# A nanobody against a bacterial antibiotic biosynthesis monooxygenase

The site studied on this bacterial antibiotic biosynthesis monooxygenase posed a mixed chemical problem. A helix, a loop and a strand presented nonpolar side chains interspersed with carboxylates and exposed backbone, so a binder had to cover greasy surface without stranding polar groups. All structures and effects described here are unverified predictions from a structural model.

Target sequence: MAIVMVSDAGTDTVEQYDQIINQLDEAGYGNPQGRLSHTAALKDNGSYFVVDVWESAEDLERFAQVLVPLIEAVGGVAPDLKISPLHSMINGR

Starting nanobody: QVQLQESGGGLVQAGGSLRLSCAASGTISIFSKMGWYRQAPGKERELVAGISYNGRAIYADSVKGRFTISRDNAKNTVYLQMNSLKPEDTAVYYCAVRDFTPSSPNFFQTYWGQGTQVTVSS

In silico complex, binder last:
Amino acid sequence: MAIVMVSDAGTDTVEQYDQIINQLDEAGYGNPQGRLSHTAALKDNGSYFVVDVWESAEDLERFAQVLVPLIEAVGGVAPDLKISPLHSMINGR
Amino acid sequence: QVQLQESGGGLVQAGGSLRLSCAASGTISIFSKMGWYRQAPGKERELVAGISYNGRAIYADSVKGRFTISRDNAKNTVYLQMNSLKPEDTAVYYCAVRDFTPSSPNFFQTYWGQGTQVTVSS
């Protein structure tokens, strides 16, 4: 069952986000199995939030095993998640 | 499966302190929320404090400033430091873990401990 995941980074910085993305790419996890989309947005406080769509909650759980150590390695904190079943996804042109 | 074991309850005089611990067996995810609930005789179970994996805490108004929740993710353990205890804090205290469980219909499952008695005498 496909899911929507919303993750707010709290006060972690966009620079920490960019470092995590680079480390994921270097480790071969830039396009993790089952992630259909990844969107990161800036917040007014200099932090960010993420909206992902995943093919399954299991795919997200597997990816988290790689992601959370990288977040902690750059001084970030593992995010709080909101997860719901995907109802509809409409892509732009 | 997650199993929870509380410890640290007991009898204490008003104004005293206690520290509750709850160890979770098995694997819990980085998306887990852990917390403490309490239930006095004849009353409904109520949230006392909760903490996310990243350390964000919430408290019931009746315990703010007196109780502190913390967690040690390496040990899968949540703690409740209870200071300035009052007779009205007397209850059975339950540990709870709400964890991301992909196989669950609602993606989350809640696990409960057996409870530990806290009695505050005047």
């Amino acid at each position: 069952m496909a899911i929507v995941m919303v993750s707010d980074a709290g006060t972690d910085t966009v620079e920490q986000y960019d470092q995590i993305i680079n480390q994921l790419d270097e480790a071969g996890y830039g396009n993790p199995q089952g992630r259909l989309s990844h969107t990161a947005a800036l917040k007014d406080n200099g932090s960010y939030f993420v909206v992902d769509v995943w093919e399954s909650a299991e795919d997200l759980e597997r990816f988290a095993q790689v992601l959370v150590p990288l977040i902690e390695a750059v001084g970030g904190v593992a995010p709080d998640l909101k997860i719901s079943p995907l109802h509809s996804m409409i892509n732009g042109r | 499966q997650v199993q929870l074991q509380e410890s640290g309850g007991g009898l204490v005089q008003a104004g005293g302190s206690l520290r509750l611990s709850c160890a979770a067996s098995g694997t819990i995810s980085i998306f887990s929320k852990m917390g403490w609930y309490r239930q006095a005789p004849g009353k409904e179970r109520e949230l006392v404090a909760g903490i996310s994996y990243n350390g964000r805490a919430i408290y019931a108004d009746s315990v703010k400033g007196r109780f502190t929740i913390s967690r040690d993710n390496a040990k899968n353990t949540v703690y409740l430091q209870m200071n300035s205890l009052k007779p009205e804090d007397t209850a059975v205290y339950y540990c709870a873990v709400r964890d991301f469980t992909p196989s669950s219909p609602n993606f989350f499952q809640t696990y409960w401990g057996q409870g530990t008695q806290v009695t505050v005498s005047s």

Residues are numbered sequentially along each chain, without an antibody numbering scheme. Each round placed mutations in the parent sequence, the best nanobody up to that point.

Round 1. F100P and P102Y altered CDR3, where F100 lay against target A57, L60, E61 and I83, and P102 against A57, E58 and E61. This binder was predicted to underperform the parent sequence and was discarded. It could not be placed reliably on the target, perhaps because moving the proline reshaped the loop while an aromatic anchor was lost.

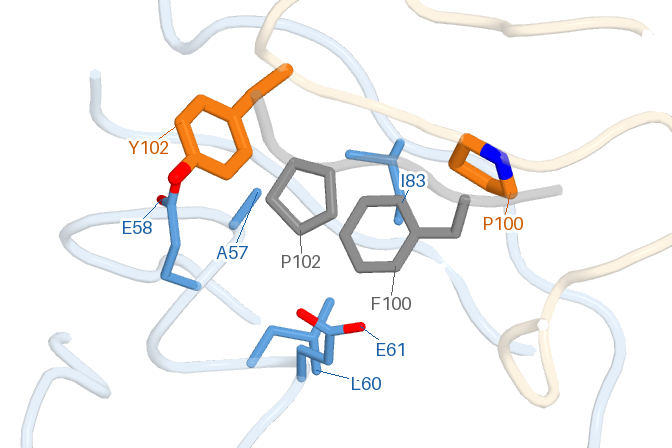
F100P and P102Y are laid onto the earlier pose near target A57, L60, E61 and I83, with old side chains gray, new ones orange and target residues blue. Here and below, any dashes link polar atoms that lie close in one sampled model; the text follows the consensus of the predictions, so the two can differ.

Round 2. S52K replaced a CDR2 serine that grazed target D80, and F107Y a CDR3 ring that met M1, I3, A57 and P85. With these introduced, predicted binding improved, and both were kept. K52 formed a salt bridge to D80 as binder R56 lost its own, while Y107 traded M1 for I83. Either the new charge pairing or the shifted ring could have helped.

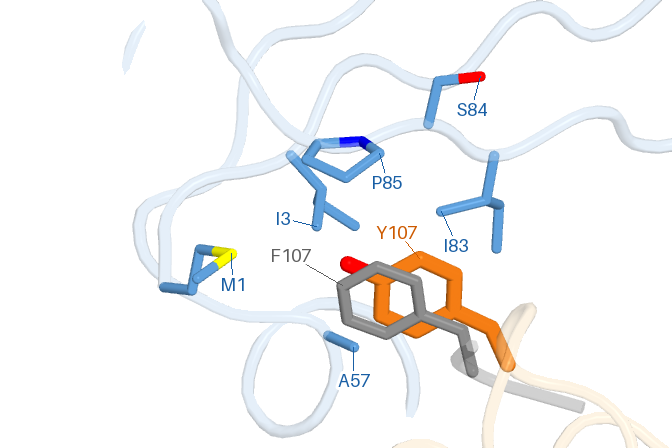
F107Y is shown with target M1, I3, A57, I83 and P85.

Round 3. F31L changed a CDR1 residue resting on target A64 and L81, and I58N a CDR2 residue with no lasting contact. The computed strength of binding grew, and both entered the parent sequence. L31 kept the same partners and N58 found none. The benefit may have been indirect, since binder K33 now paired with D80, and K52 reached V77 and hydrogen-bonded to the A78 backbone.

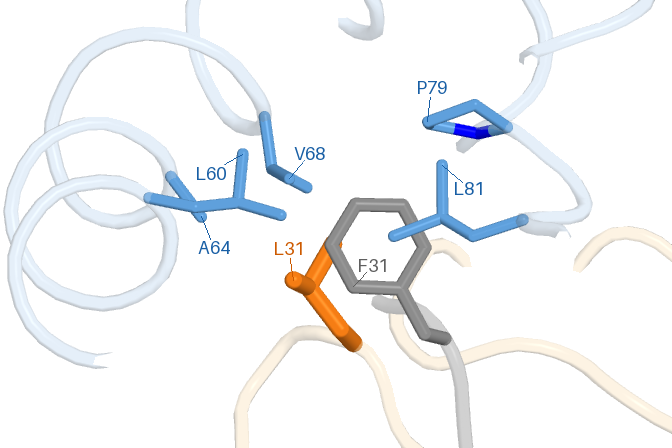
F31L is shown with target A64, V68 and L81.

Round 4. K52T removed the lysine engaging target V77, A78 and D80, while Y107F removed the hydroxyl from a ring spanning I3, A57, I83, S84 and P85. The variant was predicted to bind about as favorably as the parent sequence, which was retained. F107 kept those contacts, and T52 and binder N54 both hydrogen-bonded to the A78 backbone. Neither the hydroxyl nor this salt bridge appeared indispensable.

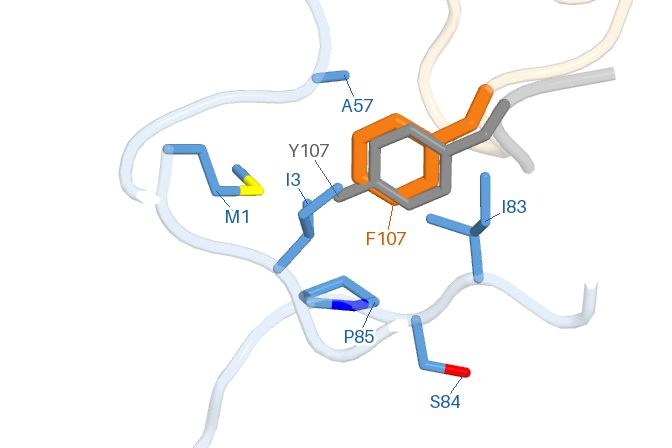
Y107F is shown with target I3, A57, I83, S84 and P85.

Round 5. I30T replaced a CDR1 residue touching target A64 and V68, and R98M a CDR3 residue that skimmed L81. Following these mutations, the modelled complex was less stable, and neither was kept. T30 still met V68 and hydrogen-bonded to the A64 backbone, but M98 made no lasting contact and binder F108 left I83. The new bond may have been poor compensation for lost nonpolar contact.

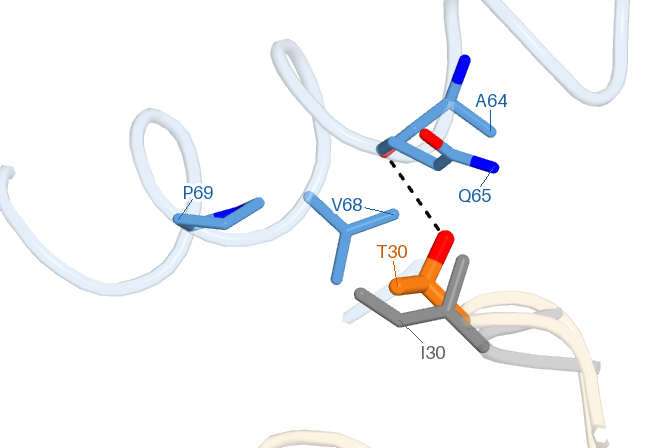
I30T is shown with target A64, Q65 and V68.

Round 6. R56K altered a CDR2 arginine that touched target V77 and hydrogen-bonded to the G75 backbone, while F108G stripped away a CDR3 ring lying on I83. This binder was predicted to fall far short of the parent sequence and was dropped. No dependable pose emerged. Glycine plausibly left I83 uncovered and loosened the loop, though the arginine may also have mattered.

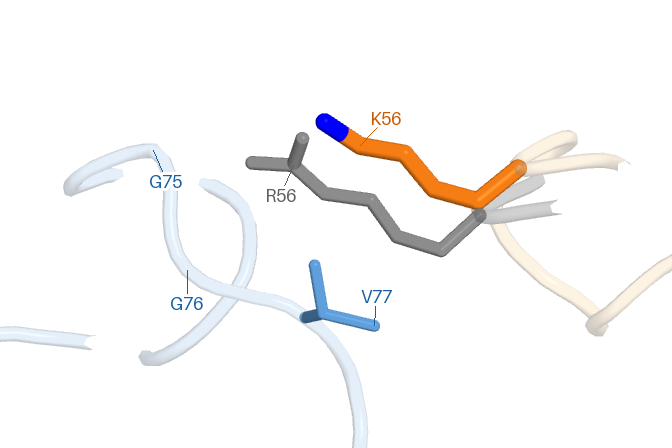
R56K is shown with target G75, G76 and V77.

Round 7. S29K replaced a CDR1 serine hydrogen-bonded to target E61, and Y107I the ring stretching from I3 and A57 to P85. With these introduced, predicted binding weakened greatly, and the pair was rejected. The binder's position became uncertain. Branched isoleucine was probably a poor substitute for a flat ring, although the lysine could have shared responsibility.

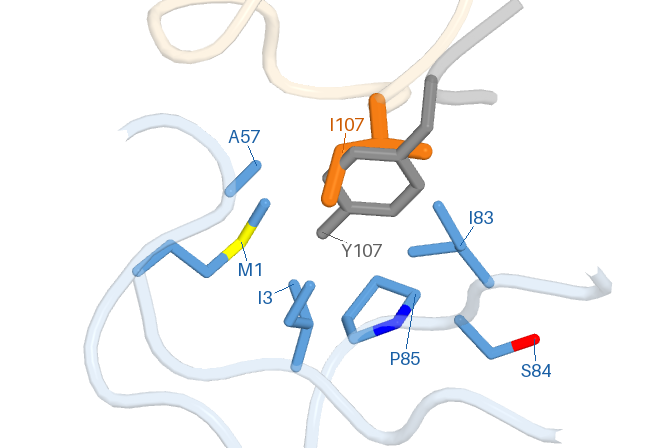
Y107I is shown with target I3, A57, I83 and P85.

Round 8. K33R exchanged a CDR1 partner of target D80, and Y53H a CDR2 ring that brushed V68. The computed strength of binding persisted, and the parent sequence stood. R33 preserved the salt bridge, H53 and the backbone of binder N54 hydrogen-bonded to E72, and binder I30 reached P69. The added polar bonds may have been worth little more than the bonds to water they replaced.

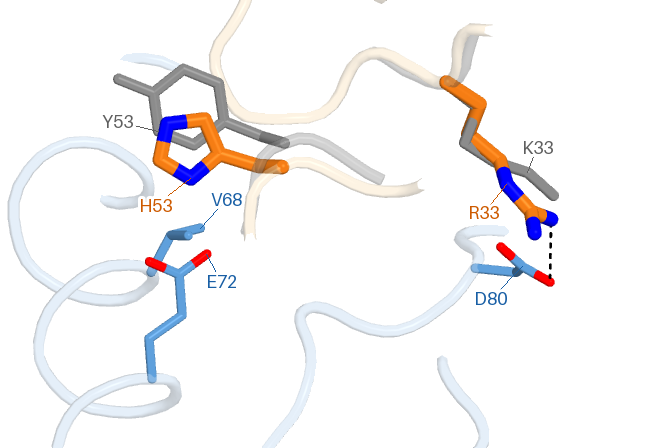
K33R and Y53H are shown with target V68, E72 and D80.

Round 9. I30V shortened the residue on target A64 and V68, while N54V replaced a CDR2 asparagine that touched E72 and A78 and hydrogen-bonded to the G76 backbone. The variant was predicted to bind more favorably, and it became the parent sequence. V30 added Q65, and V54 settled against V68 and E72 with a backbone-to-backbone hydrogen bond to A78. Compact valines seemed to suit the helix while letting the main chain satisfy the adjoining loop.

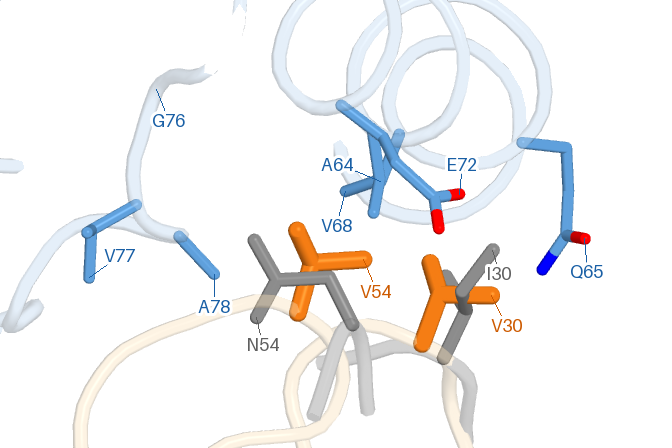
I30V and N54V are shown with target A64, Q65, V68, E72 and A78.

Round 10. L31F restored the original ring where leucine touched target A64 and L81, and T101V changed a CDR3 residue with no lasting contact. Following these mutations, the modelled complex was more stable, and both were kept. F31 now also reached L60, V68 and P79, and binder F108 gained L81, although V30 left Q65. V101 stayed out of contact. The ring apparently fitted between helix and loop better than it had at the start, perhaps owing to the intervening mutations.

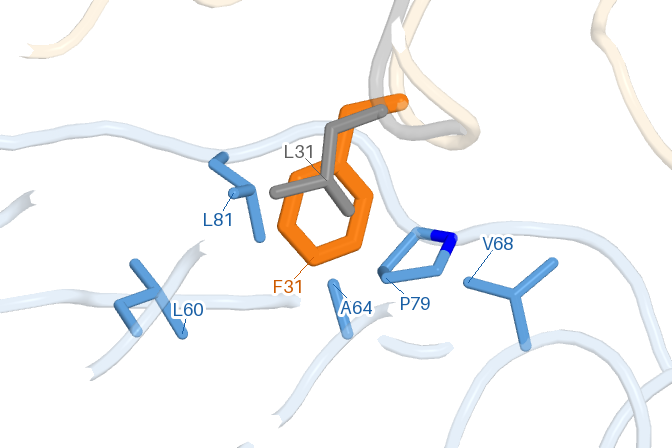
L31F is shown with target L60, A64, V68, P79 and L81.

Round 11. P102I replaced the proline against target A57, E58 and E61, and F108M the ring on L81 and I83. This binder was predicted to underperform the parent sequence and was set aside. I102 lost E61, M108 held no persistent contact, and binder F31 slipped from V68 and P79. Rigid rings may have held this region in a way that more flexible chains could not.

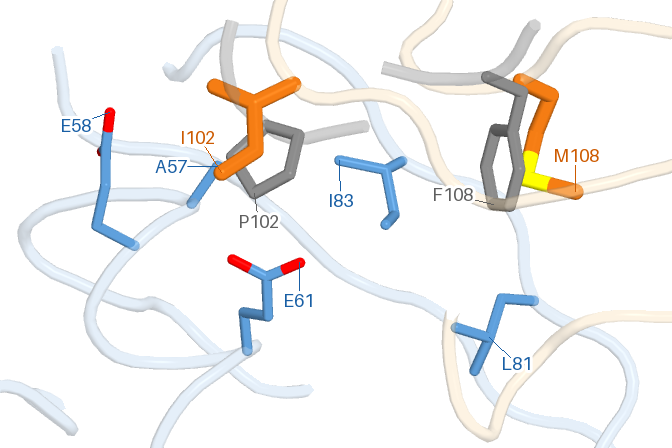
P102I and F108M are shown with target A57, E58, E61, L81 and I83.

Round 12. G55H enlarged a CDR2 glycine that grazed target V77, and F108Y added a hydroxyl to the ring on L81 and I83. With these introduced, predicted binding weakened sharply, and neither was kept. H55 hydrogen-bonded to E72 and Y108 to the L81 backbone, but the ring's nonpolar contacts vanished. Binder V54 lost V68 and its bond to A78, and F31 lost P79. The new bonds apparently came at the expense of overall fit.

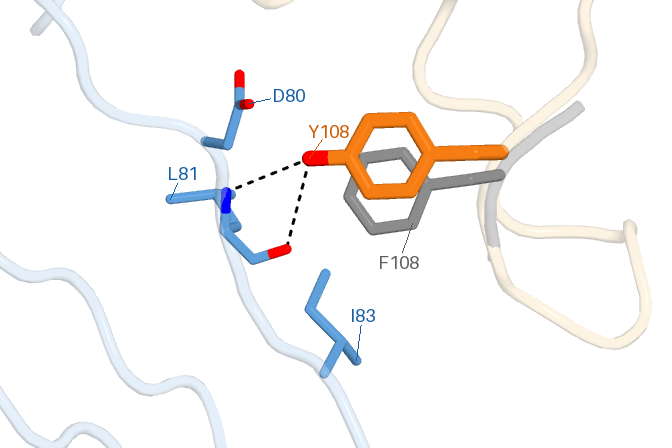
F108Y is shown with target D80, L81 and I83.

Round 13. F31W enlarged the ring among target L60, A64, V68, P79 and L81, while F100L shrank the one on A57, L60, E61 and I83. The computed strength of binding fell steeply, and the pair was rejected. W31 lost L60 and V68, and L100 retained only E61. Tryptophan was probably too bulky to seat fully, and leucine too small to span helix and strand.

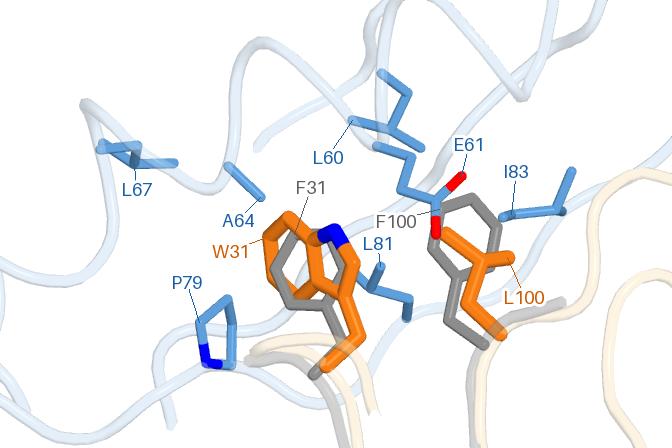
F31W and F100L are shown with target L60, E61, A64, P79, L81 and I83.

Round 14. F31G removed the ring between the target's helix and loop, and V54A trimmed the valine on V68 and E72. The variant was predicted to bind far less favorably than the parent sequence and was dropped. G31 made no lasting contact, A54 moved from V68 to V77, and both it and binder K52 lost their bonds to the A78 backbone. Removing so much nonpolar bulk probably unseated the neighboring residues too.

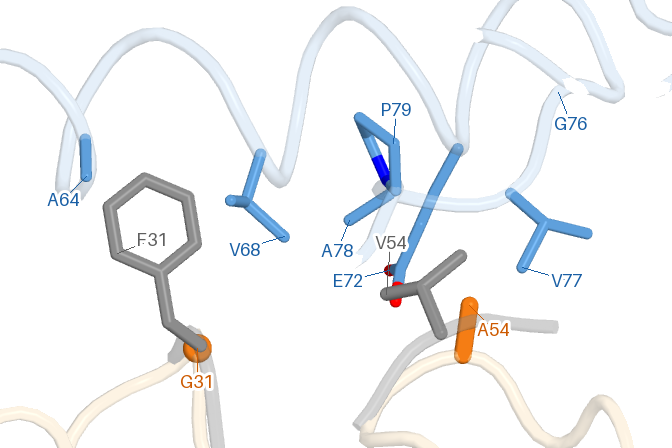
F31G and V54A are shown with target A64, V68, E72, V77 and A78.

Round 15. Y107W enlarged the ring covering target I3, A57 and I83 through P85, while F108D put a charge in place of the ring on L81 and I83. Following these mutations, the modelled complex was much less stable, and both were discarded. W107 lost I3 and A57, and D108 failed to engage. A carboxylate was presumably ill suited to a greasy patch near D80, and the indole may have fitted awkwardly.

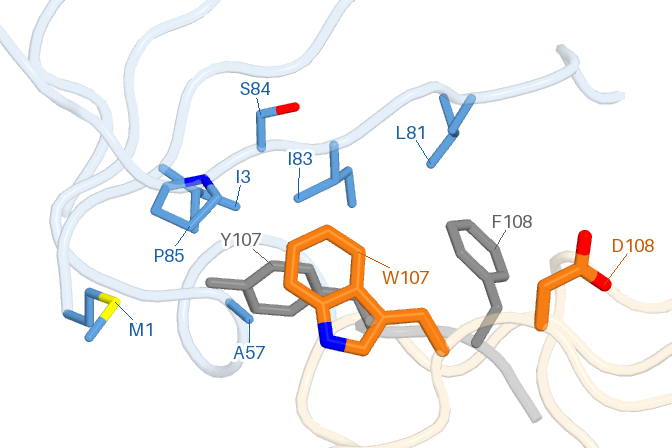
Y107W and F108D are shown with target I3, A57, L81, I83 and P85.

Round 16. F31L again replaced the ring, which now spanned target L60, A64, V68, P79 and L81, and V54F enlarged the valine on V68 and E72. This binder was predicted to underperform the parent sequence, which stood. L31 reached only A64 and L81, while F54 added P69 but lost the backbone bond to A78. Unlike in round 3, leucine here gave up a broad set of contacts, though F54 may also have been costly.

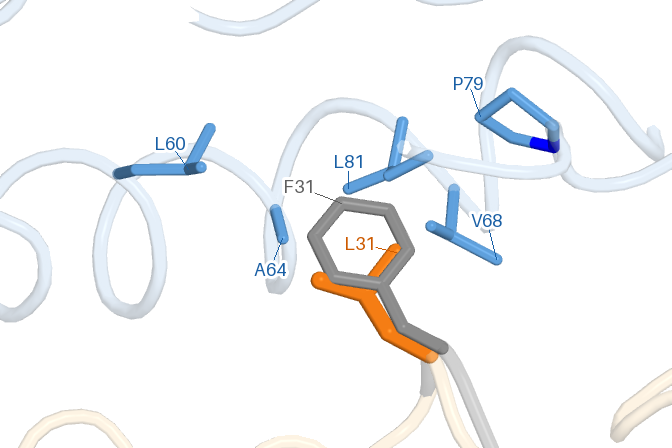
F31L is shown with target L60, A64, V68, P79 and L81.

Round 17. V54N returned asparagine to the position on target V68 and E72, and Y107L replaced the ring spanning I3, A57 and I83 through P85. With these introduced, predicted binding weakened greatly, and neither was kept. N54 turned to V77 and A78, still bonding to the latter's backbone, L107 held only I83, and binder F31 lost L60 and V68. As in round 7, an aliphatic residue seemed unable to replace the ring.

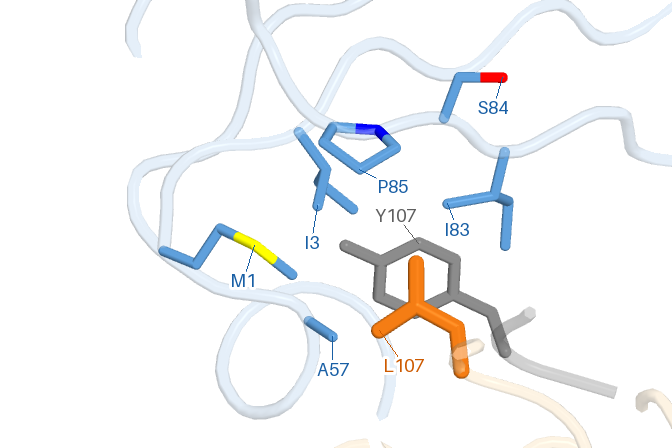
Y107L is shown with target I3, A57, I83 and P85.

Round 18. F31Y added a hydroxyl to the ring among target L60, A64, V68, P79 and L81, and G55S changed the glycine skimming V77. The computed strength of binding shrank, and the parent sequence was retained. Y31 lost L60, while S55 remained marginal. Binder K33 regained its salt bridge to D80, but V54 left V68 and F108 left L81. The hydroxyl may have been unwelcome in nonpolar surroundings, or serine may have constrained the CDR2 turn.

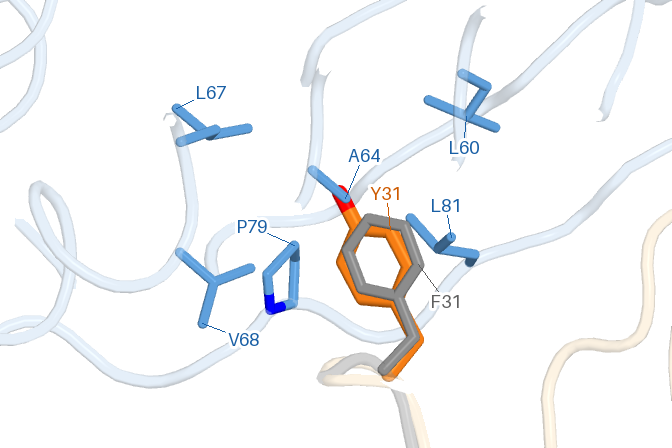
F31Y is shown with target L60, A64, V68, P79 and L81.

The best design overall was that of round 10, carrying I30V, S52K, N54V, I58N, T101V and F107Y, with F31 restored. It was predicted to bind far better than the starting nanobody, with moderate confidence in the modelled interface.

Final nanobody: QVQLQESGGGLVQAGGSLRLSCAASGTISVFSKMGWYRQAPGKERELVAGIKYVGRANYADSVKGRFTISRDNAKNTVYLQMNSLKPEDTAVYYCAVRDFVPSSPNYFQTYWGQGTQVTVSS

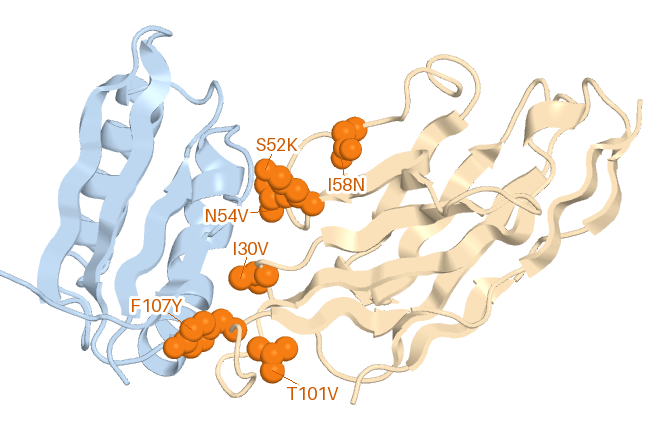
The final complex is shown with the target pale blue, the binder pale orange and side chains that differ from the start as orange spheres.

Because the mutations came in pairs, individual contributions remained inferences. The predictions favored a broad nonpolar interface carried by aromatic rings. Binder position 31 was best served by phenylalanine, between the target's helix and its P79 and L81, once the surrounding mutations were in place. Phenylalanine was also favored at 100, spanning target L60 and I83, and at 108, covering L81 and I83. Position 107 suited tyrosine or phenylalanine across target I3, A57 and P85, and position 102 suited proline at the start of the helix.

Around these rings, the predictions favored compact valines at binder positions 30 and 54 beside target V68, hydrogen bonding to the target's A78 backbone, and a positive charge near D80, although K52 itself appeared replaceable. They disfavored variants that swapped the rings at 100, 107 or 108 for nonaromatic residues, put tryptophan at 31 or 107, added a hydroxyl at 31 or 108, or replaced G55. Above all, they argued against buying a new hydrogen bond at the cost of nonpolar fit.